The target was a thioredoxin-like fold domain-containing protein from Gammaproteobacteria, possibly a single domain of the full protein. Its binding site combined hydrophobic side chains with exposed backbone, spread over helices and their neighbouring loops.

Target sequence: MKKITVYGSGCAACHKLKKLVENLIKENNVTAEVQYSDNFAEMAKLGILSVPAIAIDGQVKSSGSIPKRDEILKWLI

The starting binder was a nanobody (VHH): QVQLAETGGGLVQPGGARTLSCAASESISRIFPIGWYRQAPGKPRELVAEITSRGRTTYGDSLKGRFTISRDNAANTVNLQMNNLAPEDTALYYCNAWMRRDDFFYAYWGQGTQVTVSS

In silico complex, binder last:
Amino acid sequence: MKKITVYGSGCAACHKLKKLVENLIKENNVTAEVQYSDNFAEMAKLGILSVPAIAIDGQVKSSGSIPKRDEILKWLI
Amino acid sequence: QVQLAETGGGLVQPGGARTLSCAASESISRIFPIGWYRQAPGKPRELVAEITSRGRTTYGDSLKGRFTISRDNAANTVNLQMNNLAPEDTALYYCNAWMRRDDFFYAYWGQGTQVTVSS
Repeated sequence: MKKITVYGSGCAACHKLKKLVENLIKENNVTAEVQYSDNFAEMAKLGILSVPAIAIDGQVKSSGSIPKRDEILKWLI
Repeated sequence: QVQLAETGGGLVQPGGARTLSCAASESISRIFPIGWYRQAPGKPRELVAEITSRGRTTYGDSLKGRFTISRDNAANTVNLQMNNLAPEDTALYYCNAWMRRDDFFYAYWGQGTQVTVSS
């Protein structure tokens, strides 16, 4: 089971990425745990310089953008 | 582009006190959050203190109540009062701020100010 963290701070793009991930998981029957974090100290530890950002199993896959659906699916499957 | 400038570092004797100041090029009322991190050689960067635009504060676990963060809206600075300093507090202290630009938030870091507590 993958652990997915969407980092954000209530921004419009941050909300959009969260919804996109949740929809992709549901639509593709992916077994994953999704959480949303606004913990800036955690972001600093991970070297995140912009949000929204997405990490999968503790590895940052993207920051400062909303990745395309195909990109996100590649990380989940 | 937010620019952050740290001042107040230097050599301090054990038990001493020091105030660090972070001056921002943008109004700190629009920066959310803003605060201080530190990094000692060979260690990961760790949170010291942060303060939100609404005035909420968060402190790192290892500080034992010796540090106080405050903001000065008139001076447009965020200050860190450090008391009862010990050799383990020796580190490069960085100012960090986040600012919204369009639909995204971006992090900005100062260059850091060295605090050295003599052993």

Residues are numbered sequentially along each chain, not by an antibody scheme. All structures and outcomes described here were computed predictions, and none was measured.

In the starting model, the binder's third complementarity-determining region (CDR3) lay along the target loop from I48 to P52 and reached toward A12, A13 and S65. CDR1 met target F40, while framework residues covered target A41 and A44 on the same helix. Each candidate was made from the current lead, initially the starting design, and compared with it. Replacements were carried forward only when a candidate became the lead.

## Candidate 1: F32L and D103G

With F32L in CDR1 and D103G in CDR3, the binder was predicted to bind much less readily. F32 had grazed target S9, and D103 had rested against target A12. The candidate could not be placed reliably on the target. Glycine may have loosened CDR3, but the two effects could not be separated.

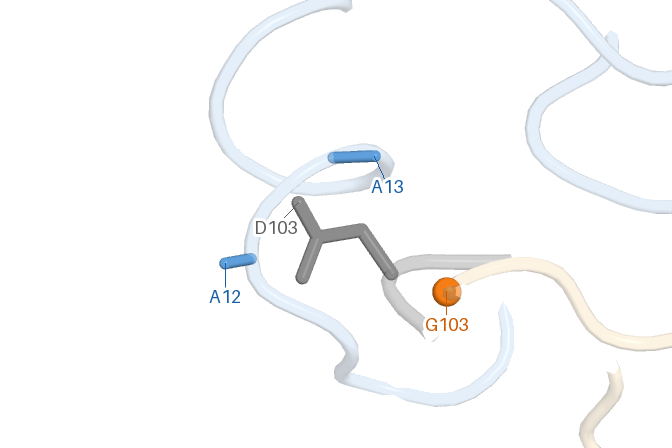
D103G near target A12 and A13, with the old side chain in gray, the new one in orange and target residues in blue. These views use one predicted model apiece and draw its polar contacts as dashes; the discussion ignores those that don't recur across predictions.

## Candidate 2: W98M

For W98M in CDR3, the predicted change in binding was a large decrease. The tryptophan had bridged target F40 and M43 in the helix and I48 through V51 in the loop. No dependable binding arrangement emerged with methionine, whose slender, flexible chain probably could not cover such a broad hydrophobic surface.

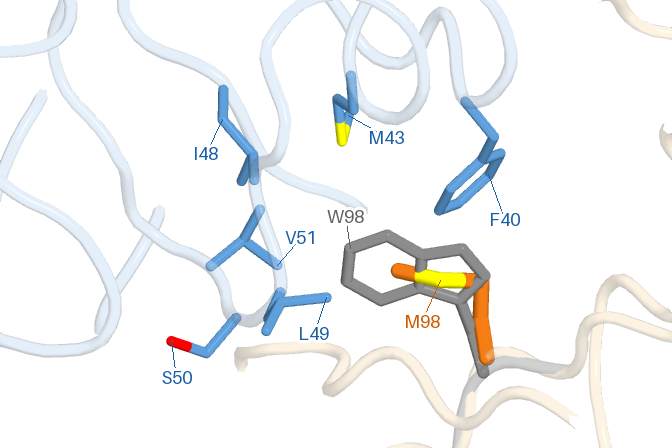
W98M, superimposed on the earlier design's pose, beside target F40, M43 and I48 through V51.

## Candidate 3: Y106I

The CDR3 replacement Y106I was predicted to be affinity-neutral and was not retained. Tyrosine had leaned on target S50, whereas isoleucine only brushed L49 and S50. Elsewhere, binder D103 gained a backbone hydrogen bond with target A13. The aromatic ring appeared to contribute little.

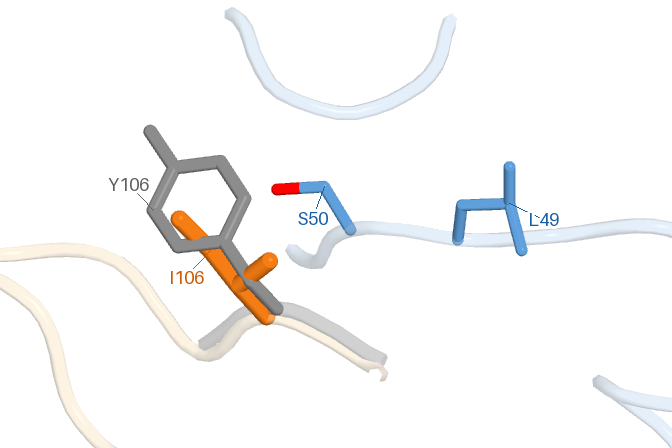
Y106I beside target L49 and S50.

## Candidate 4: Y106F

If Y106F was made instead, binding was expected to be comparable, so the lead stood. Phenylalanine kept the contact with target S50, and the backbone bond between binder D103 and target A13 appeared again. The tyrosine hydroxyl therefore seemed dispensable.

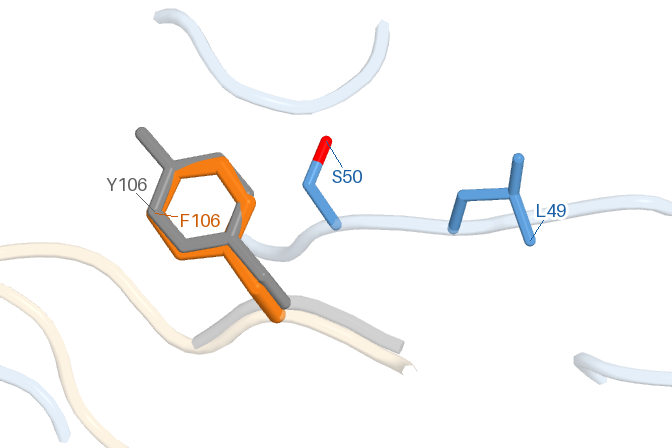
Y106F beside target L49 and S50.

## Candidate 5: F104L

Carrying F104L in CDR3, the binder was predicted to engage the target far less readily. The phenyl ring had touched target A13, P52 and S65, which come from separate stretches of the chain. The leucine variant had no reliable docked position, perhaps because a smaller, branched side chain could not span them.

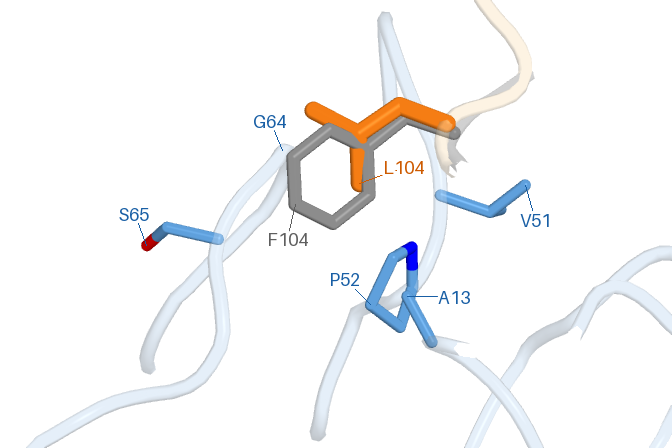
F104L among target A13, V51, P52, G64 and S65.

## Candidate 6: Y106F and A107Y

Combining Y106F with A107Y in CDR3 gave a large decrease in computed binding. A107 had sat against target L49 and shared a backbone hydrogen bond with it, but the new complex was too uncertain to interpret. Because Y106F alone had been neutral, A107Y was the likely cause. A bulky ring may not fit where two backbones approach so closely.

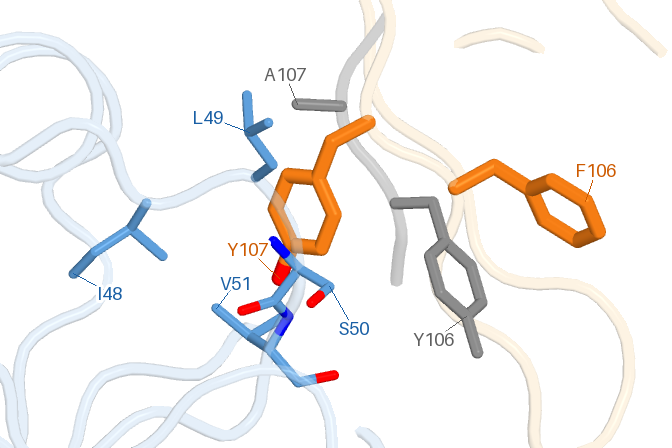
A107Y and Y106F, superimposed on the earlier design's pose, along target I48 through V51.

## Candidate 7: F105L

The CDR3 replacement F105L was predicted to be affinity-enhancing, and this candidate became the current lead. Phenylalanine had contacted target S9 and V51. Leucine contacted F40 and V51 and preserved the backbone hydrogen bond with V51.

New hydrogen bonds also formed from binder Y37, R100 and D103 to the backbone of target F40, G10 and A12, respectively. The smaller hydrophobic side chain may have let the surrounding interface settle closer.

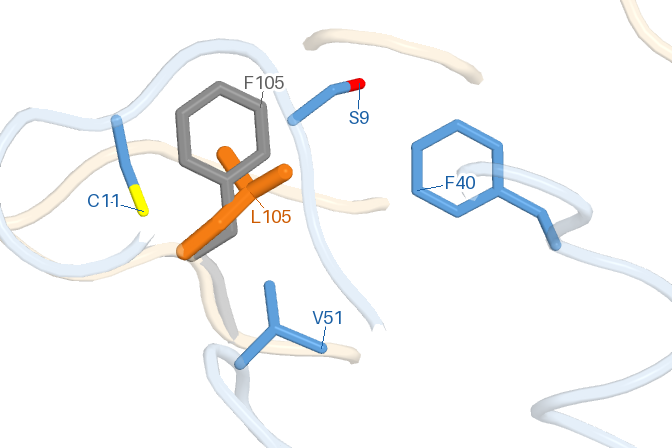
F105L among target S9, C11, F40 and V51.

## Candidate 8: F104L

When F104L was made in the new lead, binding was expected to be poorer. Leucine still reached target P52 and G64 but gave up the ring's contacts with A13 and S65, and binder D103 lost its backbone bond with target A12. This supported the inference that leucine was too small to span the patch.

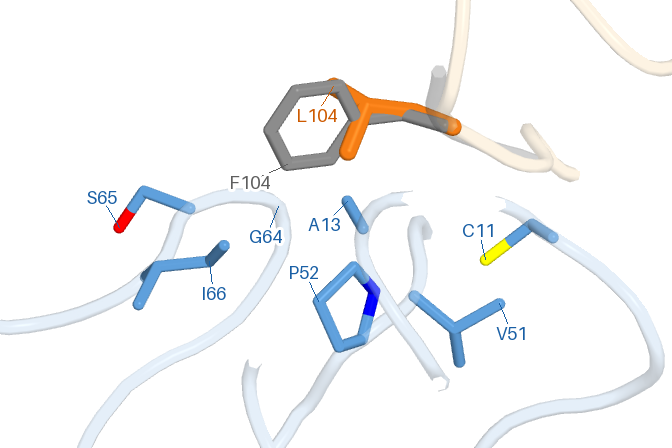
F104L with nearby target residues, including A13, P52, G64 and S65.

## Candidate 9: Y106S

With Y106S, the binder was predicted to bind about as before, and tyrosine stayed in the lead. Serine exchanged packing against target S50 for a hydrogen bond to it, and the backbone of binder L105 also bonded to S50. Such bonds replace bonds to water, which may explain the lack of net gain.

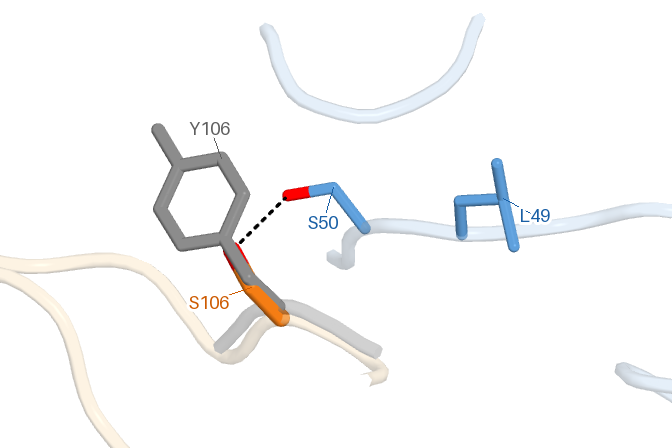
Y106S beside target L49 and S50.

## Candidate 10: P33K and L105Y

For P33K in CDR1 together with L105Y, the modelled change in binding was a large decrease. Lysine touched target F40, as proline had. Tyrosine kept the packing and backbone bond with target V51 but met S9 and C11 in place of F40.

Binder Y37 lost its hydrogen bond to target A41, L47 parted from that same alanine, and W98 lost contact with target I48. Added bulk or charge may have shifted the binder, although neither replacement was tested alone.

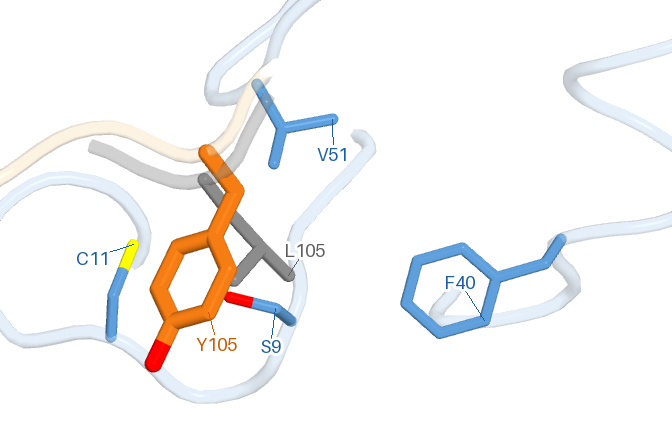
L105Y among target S9, C11, F40 and V51.

## Candidate 11: W98F

The prediction classed W98F as strongly affinity-reducing. Whereas tryptophan had joined the target's F40 helix to the adjacent loop, phenylalanine yielded no trustworthy complex. Aromatic character alone was apparently insufficient, suggesting that the size and shape of the fused rings mattered.

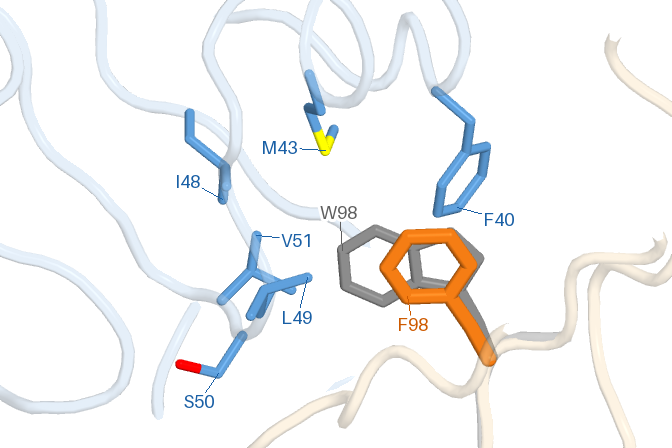
W98F, superimposed on the earlier design's pose, beside target F40, M43 and I48 through V51.

## Candidate 12: F32Y and P33V

If F32Y and P33V were made together in CDR1, binding was expected to be better, and both joined L105 in the current lead. F32 had only skimmed target F40, but Y32 rested against both G10 and F40. Valine preserved proline's contact with F40, while binder L105 lost its own.

Removing proline's backbone constraint may have let CDR1 present the neighbouring ring more fully. This candidate alone could not show which replacement was responsible.

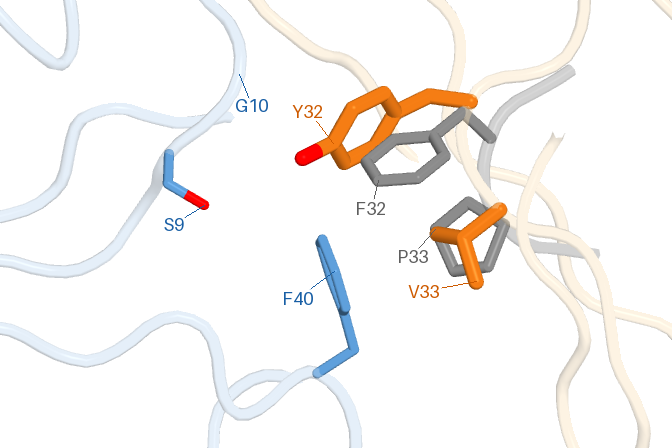
F32Y and P33V near target S9, G10 and F40.

## Candidate 13: V33P and L105F

After the reversions V33P and L105F, the binder was predicted to bind much less readily. Proline still touched target F40. Phenylalanine held on to target V51 but exchanged leucine's contacts with G10 and C11 for S9 and F40.

Binder Y32 lost its packing against target G10 and F40, and R100 lost its hydrogen bond to G10. The placement of Y32 thus seemed to depend on V33, L105 or both.

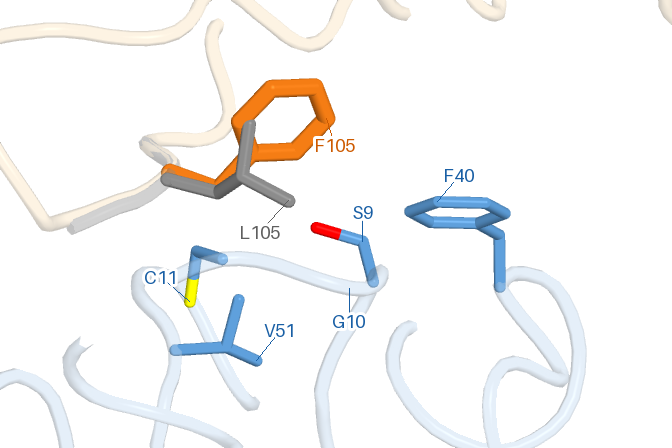
L105F among target S9, G10, C11, F40 and V51.

## Candidate 14: Y32S and F104H

Pairing Y32S with F104H produced a large decrease in predicted binding. Serine made no lasting contact where tyrosine had covered target G10 and F40. Histidine kept contact with target A13, P52 and G64, traded S65 for V51, and hydrogen-bonded to the G64 backbone. The side chain of binder L105 shifted from target V51 to F40.

The new bond apparently did not compensate for the altered packing, but the loss could not be assigned to either replacement.

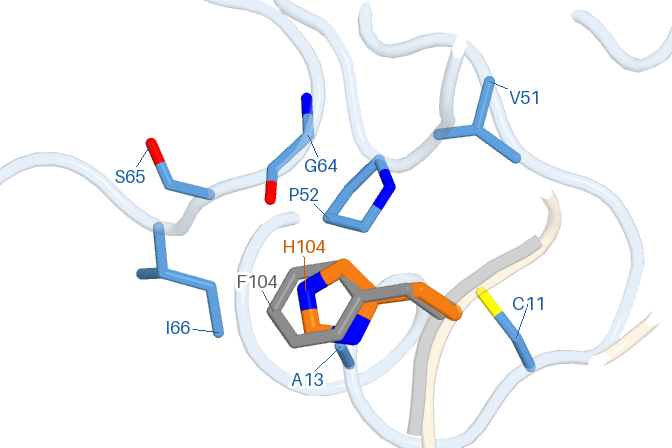
F104H with nearby target residues, including A13, V51, P52 and G64.

## Candidate 15: W98L

W98L was computed to be strongly affinity-reducing. No credible arrangement replaced the one in which tryptophan had covered target F40, M43 and I48 through V51. Like methionine and phenylalanine, leucine was hydrophobic but probably offered too little surface.

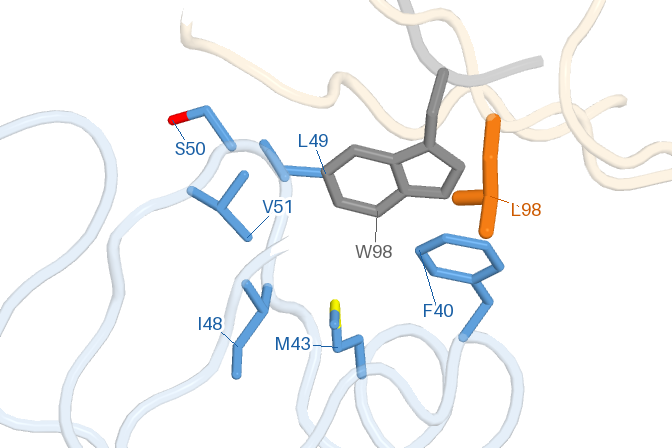
W98L beside target F40, M43 and I48 through V51.

## Candidate 16: D103S

If D103S was made, binding was expected to be comparable, and the lead kept aspartate. Serine no longer packed against target A12 and A13 but maintained the backbone hydrogen bonds with both. This position seemed to act mainly through its backbone, with no need for a negative charge.

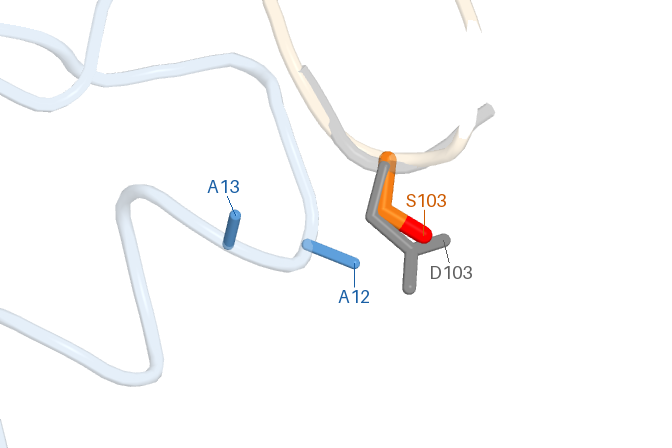
D103S beside target A12 and A13.

## Candidate 17: W98V and D103Y

With W98V and D103Y, the binder was predicted to bind far less readily. W98 had spanned the target's hydrophobic patch and D103 had paired with target A12 and A13, but this candidate's position was unresolved. Earlier results made the loss of tryptophan a plausible cause, without excluding harm from tyrosine.

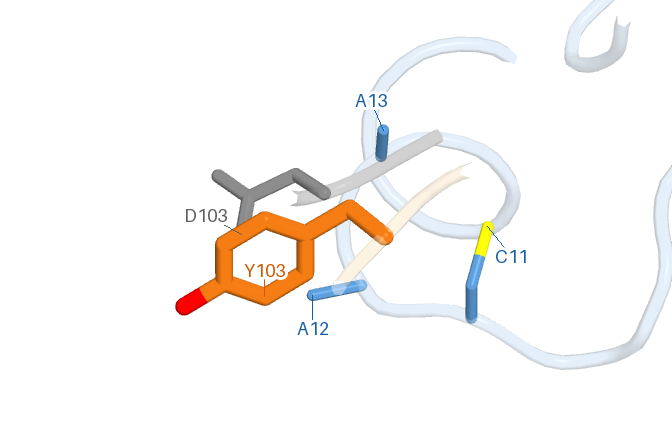
D103Y near target C11, A12 and A13.

## Candidate 18: Y32F

For the reversion Y32F, essentially no change in binding was predicted, and tyrosine was retained. Phenylalanine lay against target G10 and F40 just as tyrosine had. The hydroxyl therefore appeared unimportant, which pointed to P33V as the main source of the gain in candidate 12.

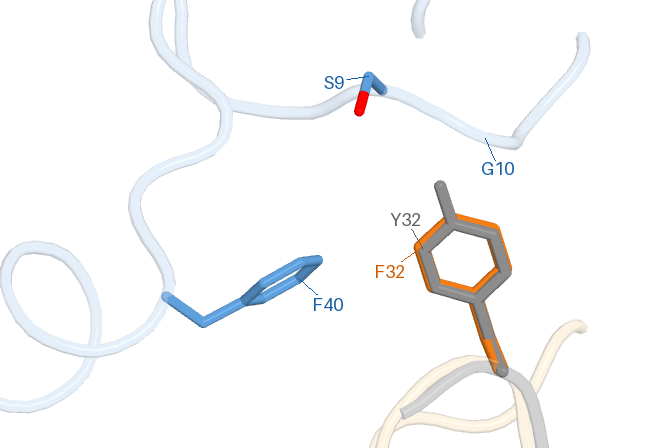
Y32F near target S9, G10 and F40.

## The final design and the target's preferences

The best design overall was candidate 12, which carried F32Y, P33V and F105L. It had a confidently modelled interface and was predicted to bind far better than the starting nanobody.

Final sequence: QVQLAETGGGLVQPGGARTLSCAASESISRIYVIGWYRQAPGKPRELVAEITSRGRTTYGDSLKGRFTISRDNAANTVNLQMNNLAPEDTALYYCNAWMRRDDFLYAYWGQGTQVTVSS

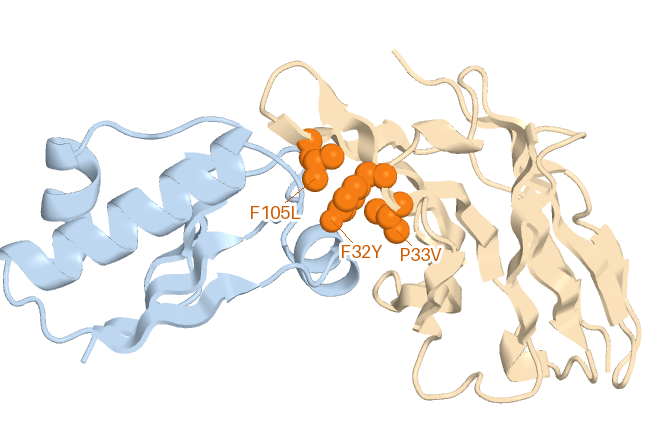
The final complex, with the target in pale blue, the binder in pale orange and side chains that differ from the start as orange spheres.

The predictions favored large aromatic anchors in CDR3. Binder W98 bridged the target's F40 helix and the I48 to V51 loop, while F104 spanned target A13, P52, G64 and S65. Position 105 did better with leucine than with phenylalanine. In CDR1, the preferred combination was valine at 33 beside tyrosine or phenylalanine at 32, covering target F40 and G10.

Around these side chains, the backbones of binder D103, L105 and A107 paired with the target's backbone, to which Y37 and R100 also hydrogen-bonded. Framework Y37, L47 and W109 covered target A41 and A44, although neither they nor R100 were varied. Position 106 tolerated aromatic, aliphatic and small polar residues, and position 103 accepted serine.

The predictions argued against smaller side chains at 98, leucine at 104 and, by inference, a bulky ring at 107. Leucine or serine at 32, lysine at 33, glycine or tyrosine at 103, histidine at 104 and tyrosine at 105 appeared only in unfavorable pairs, so the case against each was less certain. Overall, the models favored broad rings on the target's hydrophobic patches and compact side chains at 105 and 107, where the two backbones met.